Designing a nanobody against a Bacillota primase-like DNA-binding domain

The surface this nanobody covers is a patch of helices and neighbouring strands, where positively charged side chains lie beside nonpolar ones. It belongs to a primase-like DNA-binding domain-containing protein from Bacillota, and the sequence shown may be just one domain. All structures and outcomes here are computed rather than measured, so real binding may differ.

Target sequence: MTLPDSVKTATEAYKRDSDKIALFFEDALEESPNSEVRTSEVYARYQRWCSANGCYSENARNFKQALTAIARVERKRPRSGGGMTTMLIGYKLTEEEFLLI

Starting nanobody: QVQLVETGGGLVQPGGSLKLSCAASGSISSIDEVGWYRQAPGKQRELVATMVLKYPTISEDSVKGRFTISRDNAKNTVYLQMNSLKPEDTAVYYCNAGDLLDDDNEYWGQGTQVTVSS

Backbone model:
């Protein structure tokens, strides 16, 4: 039994998005046990990264799944202050280069 | 665009159990994060439990081991199973749903009263 072409095409698109997201995580996230960062900030950084690399960031569902696969994601009050928000636990964003050459 | 309705509250004696339901309508398949909050008289609303995609978290230490959050995507319904209930669990319980990447995309139910009294 073979998979329909539409299923194979969707599977290939998911795999390409996952590879792109993994590259972003490697570049932009650093594991740090006492750190936390807003998931909205991670996603905004990803959108800028995609724009800088000439690609789209339009499959947010794959990004959400990849994010929750690498770490705990919790709704809480950030240690840095402010109201309740969603945090990626045990990670921090690296310094953003802003396309510095 | 998402409507949330809580059911399952009521009066129960200490040590009893209740199962709260939060039925969602609209674009529920795009909702990443669901949660249960509670507000006792004279207190601020507090987070009890969340589920981000398929990963549950119990946020309130006093309910760990007694409460369980779950989700049935086929019924577009989120549950809070509450066991070994205590008088201090008395509150209005609210369902919340949102987008884990956008804090501004958030929905609340009307609440359901839970009263634990003997």

Residues are numbered sequentially along each chain, not by an antibody scheme. CDR1, CDR2 and CDR3 are the nanobody's variable loops. Each step makes one or two substitutions in the incumbent, the best design so far, and is compared with it.

Step 1. In the binder's CDR3, D99 forms a salt bridge with target K64. What does D99→M do? Prediction: Computed binding goes down sharply. Methionine finds no steady partner, and the nanobody shifts, with its D32 also leaving K64 for target R61. An uncharged side chain cannot pair with lysine, and losing that pair probably unsettles the surrounding contacts.

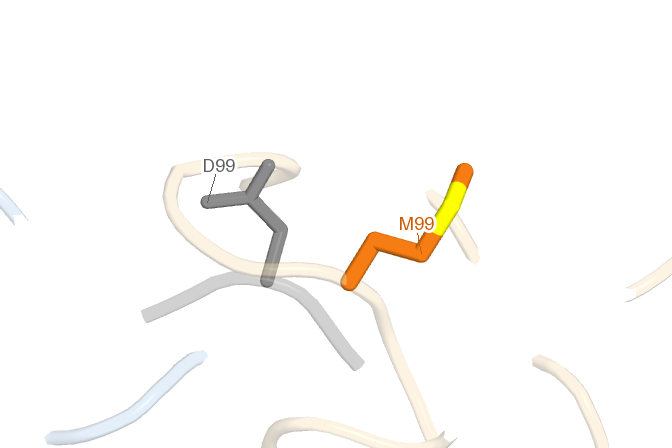
D99→M, with the old binder laid onto the new pose; close-ups show old side chains in gray, new ones in orange and target residues in blue, though none is near enough to draw here. Throughout, dashed lines are the polar contacts of just the one model drawn; only those that persist from model to model count as bonds in the text.

Step 2. Binder S30 in CDR1 grazes the same target K64 that D99 pairs with. How does S30→V with D99→K fare? Prediction: The variant is less likely to bind, by the model. Neither new residue holds a contact, and the pose moves. Replacing an acid with a positive charge near K64 is a plausible cause, although the valine may contribute.

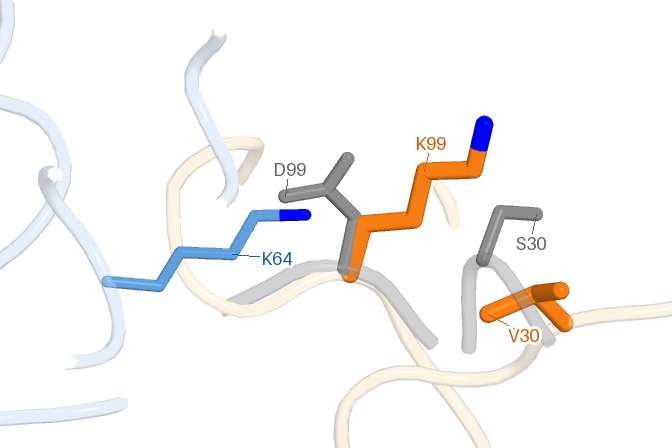
S30→V and D99→K, shown with target K64.

Step 3. Binder T57 in CDR2 has no steady contact, while D103 in CDR3 hydrogen-bonds to target T85. What comes of T57→R with D103→E? Prediction: Computed binding is about level, so the starting design stays. R57 pairs with target E74 but also approaches the like-charged R72. The longer E103 keeps T85 and reaches target R38 and S40. Repulsion may offset these added contacts.

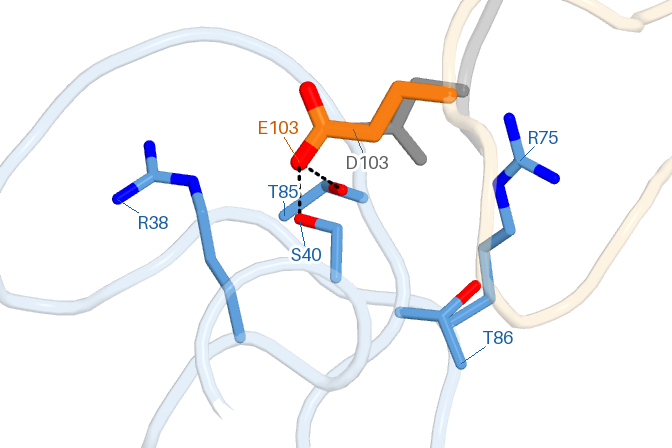
D103→E, shown with target R38, S40, R75, T85 and T86.

Step 4. Binder E33 in CDR1 rests against target R75 and hydrogen-bonds to T86, and E106 in CDR3 forms a salt bridge with R75. What follows from E33→D with E106→Y? Prediction: Predicted affinity hardly moves, and neither substitution is kept. D33 now forms a salt bridge with R75, while Y106 lies against that arginine. Both hydrogen-bond to T86. The arginine still has an acidic partner, which may explain the even trade.

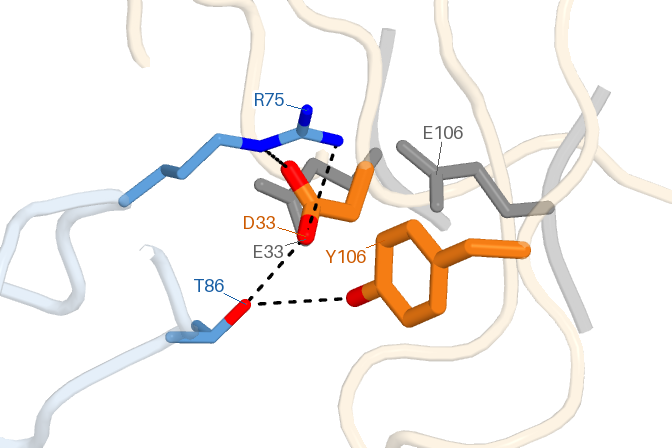
E33→D and E106→Y beside target R75 and T86.

Step 5. What happens when binder T57, which has no lasting hold on the target, undergoes T57→K alone? Prediction: The design is about as likely to bind as the incumbent, by the model, and is set aside. K57 forms a salt bridge with target E74, while two packing contacts elsewhere lapse. An exposed charge pair often adds little, because both partners are already well served by water.

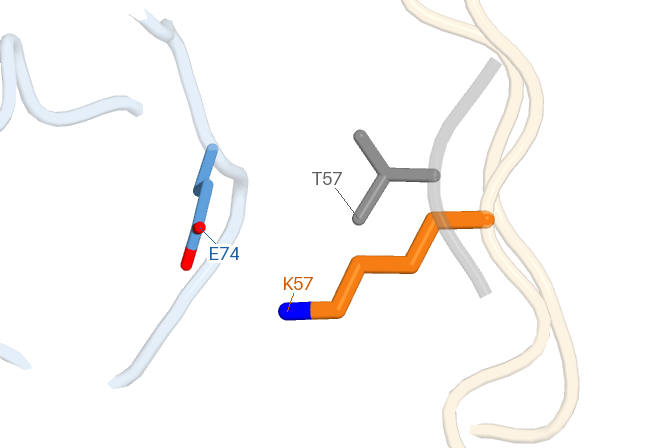
T57→K with target E74.

Step 6. Binder E33 touches target R75 and T86, and D99 pairs with target K64. What is the effect of E33→S with D99→G? Prediction: Predicted affinity is far lower, and no reliable pose emerges. Two acids facing a basic surface disappear at once, and glycine may also loosen CDR3. This step cannot divide the loss between them.

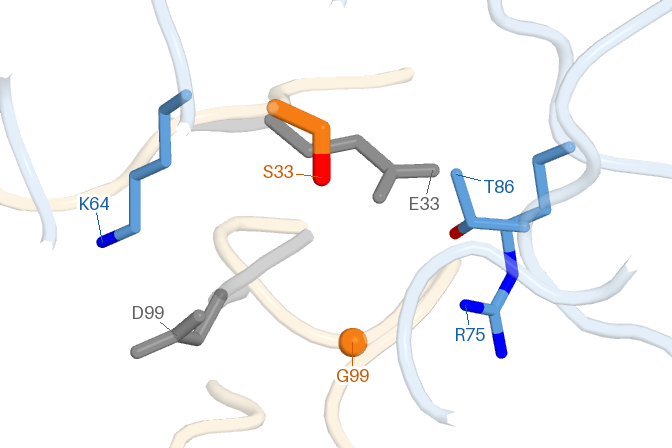
E33→S and D99→G laid onto the earlier pose, with target K64, R75 and T86.

Step 7. Binder D32 in CDR1 forms a salt bridge with target K64. L100 in CDR3 leans on that lysine and hydrogen-bonds through its backbone to target T39. How does the design respond to D32→E with L100→R? Prediction: Computed binding falls steeply, and the nanobody cannot be placed with confidence. Arginine brings positive charge toward K64, and the longer glutamate may misplace its own charge. Either could be responsible.

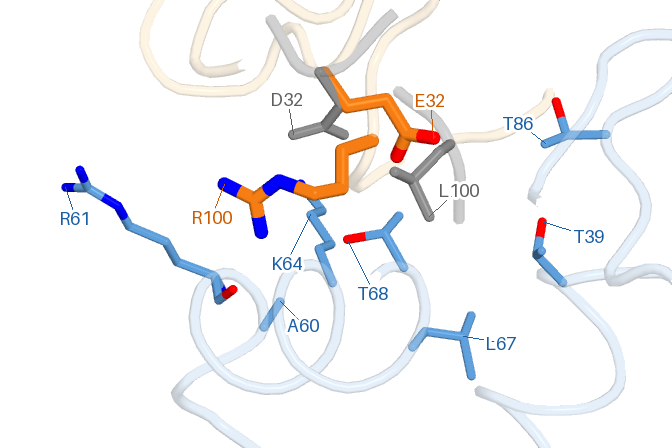
D32→E and L100→R laid onto the earlier pose, with target residues including T39, R61 and K64.

Step 8. Serine is small and can form hydrogen bonds. What does D99→S do in place of the binder's salt bridge to target K64? Prediction: The variant is much less likely to bind, by the model, and has no dependable pose. Methionine, lysine, glycine and serine at 99 have now all appeared in poorer designs. All lack the negative charge, which suggests that polarity alone is not enough.

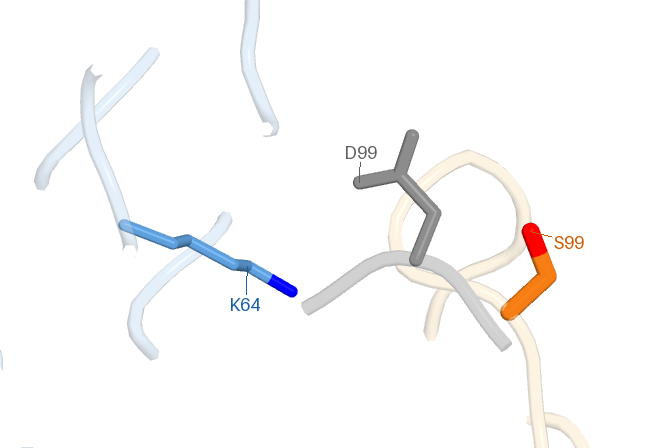
D99→S beside target K64.

Step 9. Binder Y55 in CDR2 makes no steady contact with the target. Where does Y55→I lead? Prediction: Computed binding is essentially unchanged, and tyrosine stays. Isoleucine only brushes target T68, and binder L101 loses touch with target T39. Position 55 seems too peripheral in this design for the swap to matter.

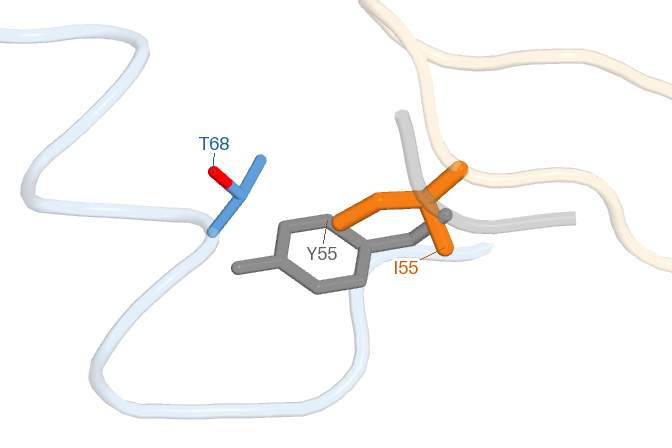
Y55→I near target T68.

Step 10. Binder E33 lies against target R75 and hydrogen-bonds to T86. What does E33→S do by itself? Prediction: Predicted affinity is lower. Serine hydrogen-bonds to R75 but no longer reaches T86, and as the pose shifts, framework residues Y37 and L47 of the binder lose their contacts with R75. A short neutral side chain apparently holds this strand region less well than an acid.

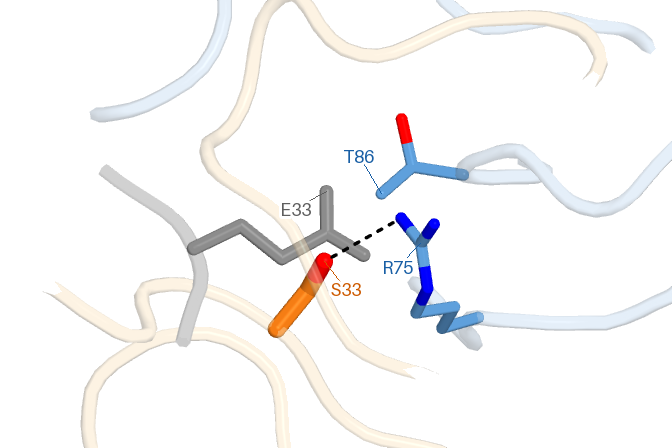
E33→S with target R75 and T86.

Step 11. Binder V52 in CDR2 only just reaches target T68 and V73. What difference does V52→I make? Prediction: Computed binding goes up, and this design becomes the incumbent. I52 sits against target V73 and E74, and binder E33 now forms a salt bridge with R75. The extra carbon probably closes a small gap against the strand while preserving valine's branched, nonpolar character.

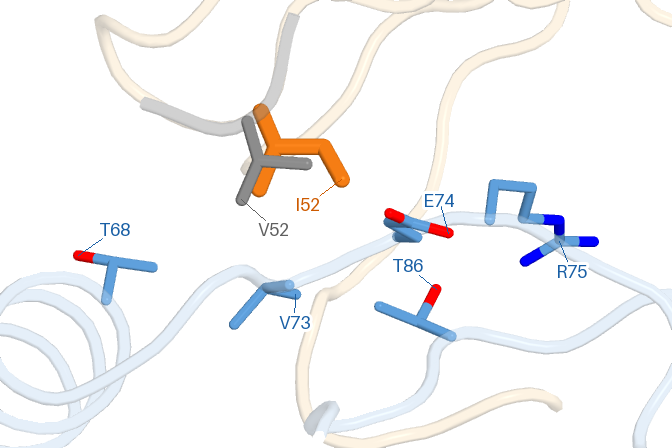
V52→I among target T68, V73, E74, R75 and T86.

Step 12. Binder E33 now bonds with target R75 and T86, and I52 covers V73 and E74. What results from E33→D with I52→V? Prediction: Predicted affinity is much lower. D33 keeps both bonds, but V52 has no steady contact, and binder L53 and Y55 come away from target T68. Looser CDR2 packing is a likely factor, though the contacts do not fully explain so large a drop, and the shorter acid may share in it.

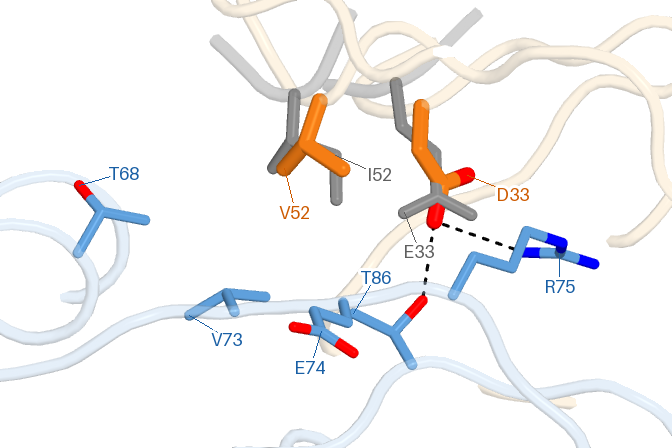
E33→D and I52→V among target T68, V73, E74, R75 and T86.

Step 13. Binder L101 in CDR3 nestles among target T39, Y43, F63 and K64. How does L101→Q turn out? Prediction: By the model, the design is far less likely to bind, and no convincing pose is found. Glutamine is close to leucine in size but ends in a polar amide. It would probably give up water for little return in this largely nonpolar pocket between helices.

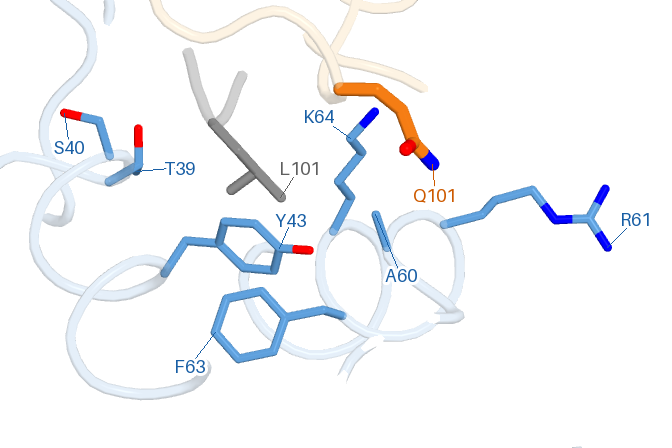
L101→Q laid onto the earlier pose, with target residues including T39, Y43, F63 and K64.

Step 14. Isoleucine has the same atoms as leucine, differently branched. What does L101→I do at the binder's contact with target T39, Y43, F63 and K64? Prediction: Computed binding goes down. I101 still touches Y43 and K64 but loses T39 and F63. Branching nearer the backbone seems to shorten its reach, suggesting that the pocket selects for shape as well as nonpolar character.

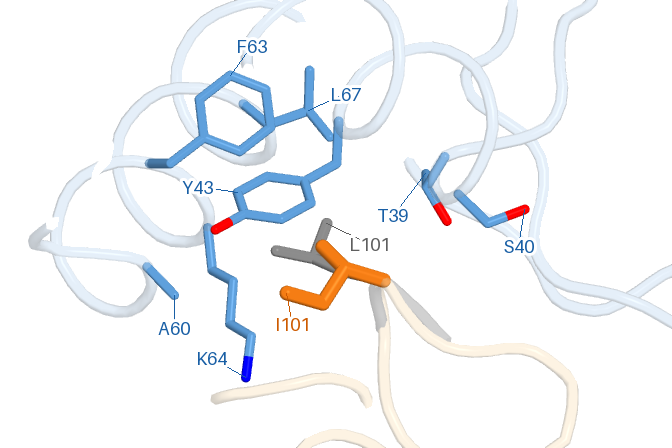
L101→I with target residues including T39, Y43, F63 and K64.

Step 15. Binder L100 touches target T39 and K64, with a backbone hydrogen bond to T39. What is the outcome of L100→R on its own? Prediction: There is a large fall in predicted affinity. The nanobody adopts a different pose, with R100 against target Y43 and A60. A long, positively charged side chain probably cannot settle beside K64, which would also be enough to account for step 7.

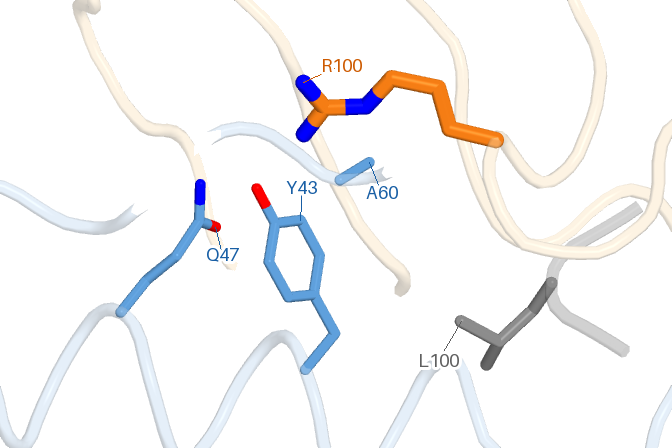
L100→R, with the old binder laid onto the new pose, near target Y43, Q47 and A60.

Step 16. Neither binder T57 in CDR2 nor G98 in CDR3 has a steady target contact. What do T57→K and G98→A do together? Prediction: The design is more likely to bind, by the model, and both substitutions pass into the incumbent. K57 and A98 merely skim target E74 and R75, respectively. Nearby, binder L100 gains a backbone-to-backbone hydrogen bond with target S40, D103 also bonds to S40, and L101 reaches A60. Since T57→K made little difference in step 5, alanine may be steadying CDR3, but it is never tested alone.

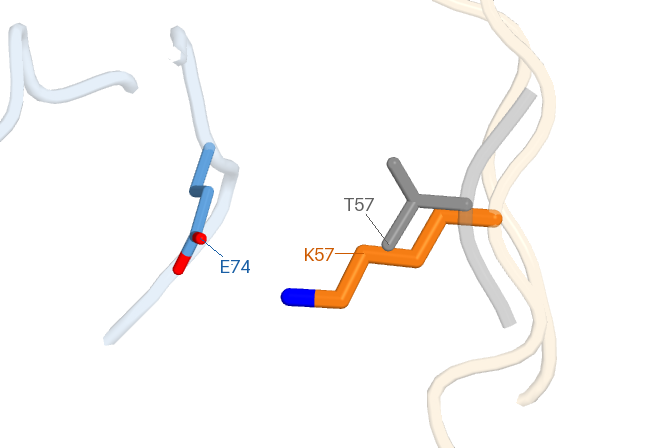
T57→K beside target E74.

Step 17. In the incumbent, binder Y55 rests on target T68, and L101 sits among Y43, A60, F63 and K64. What happens with Y55→G and L101→F? Prediction: Computed binding drops heavily, leaving no trustworthy pose. Phenylalanine may be too bulky for the pocket, while glycine removes the side chain that touched T68 and could make CDR2 floppier. The two effects cannot be separated here.

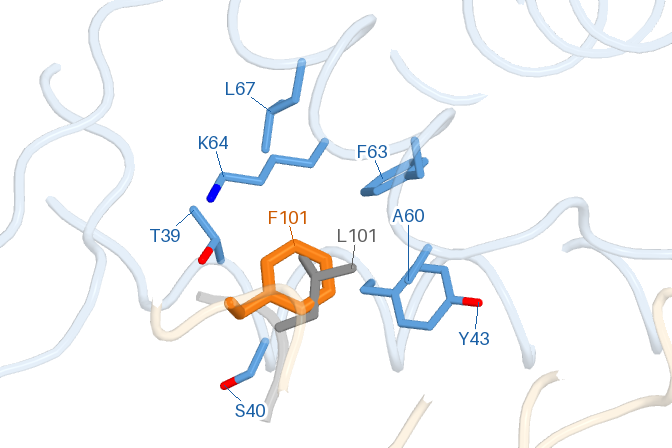
L101→F with target residues including Y43, A60, F63 and K64.

Step 18. Binder L100 now touches target T39, K64 and T86, and its backbone hydrogen-bonds to T39 and S40. What does L100→M bring? Prediction: Predicted affinity is higher, and the variant takes over as the incumbent. M100 keeps all these contacts and adds target V73. Methionine's flexible, unbranched chain probably extends toward the strand without the charge that arginine brings.

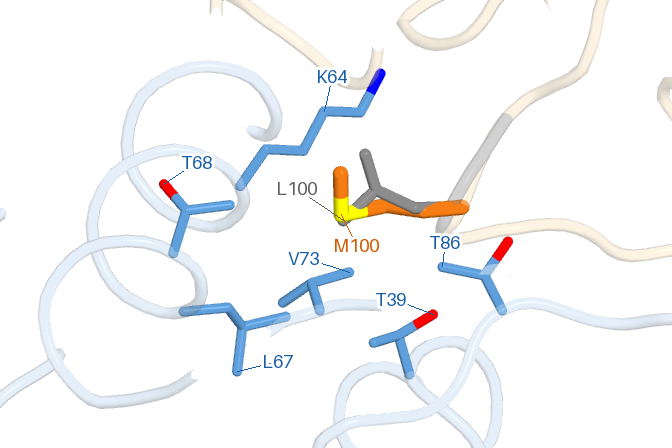
L100→M among target T39, K64, L67, T68, V73 and T86.

The best design overall carries V52→I, T57→K, G98→A and L100→M. Its predicted affinity is far higher than that of the starting nanobody, and its modelled interface is confident.

Final nanobody: QVQLVETGGGLVQPGGSLKLSCAASGSISSIDEVGWYRQAPGKQRELVATMILKYPKISEDSVKGRFTISRDNAKNTVYLQMNSLKPEDTAVYYCNAADMLDDDNEYWGQGTQVTVSS

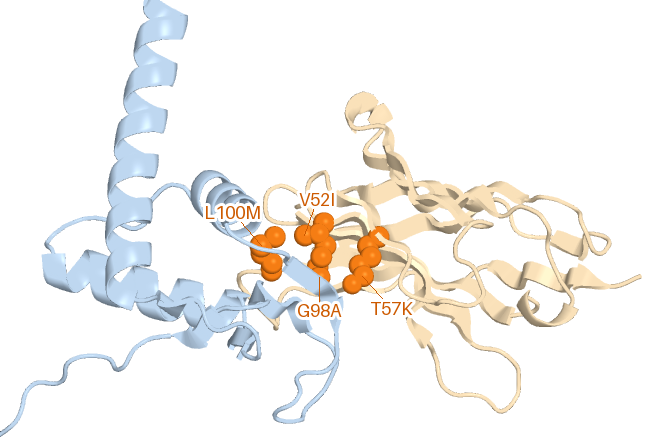
The whole final complex, with the target in pale blue, the binder in pale orange and the side chains that differ from the start as orange spheres.

The predictions favor a binder that meets this target's basic residues with acids and fills the nonpolar spaces between them closely. Target K64 pairs with binder D32 and D99, and every replacement tried at 99 appears in a poorer design. Target R75 pairs with binder E33 and E106, while binder D103 reaches target R38, S40 and T85. Binder K57 forms a salt bridge with target E74, though that pair shows no clear benefit alone.

For packing, the predictions favor leucine at binder position 101, against target Y43, A60 and F63, with methionine at 100 and isoleucine at 52 both reaching target V73. Binder L53 and Y55 cover target T68, and alanine at 98 may help CDR3 hold its backbone bond to target S40. The changes to avoid in the binder are removing the negative charge at 99 or 33, putting arginine at 100, and making 101 polar or differently branched. Shrinking 52 and enlarging 101 also look unfavorable, although each is tried only alongside another substitution.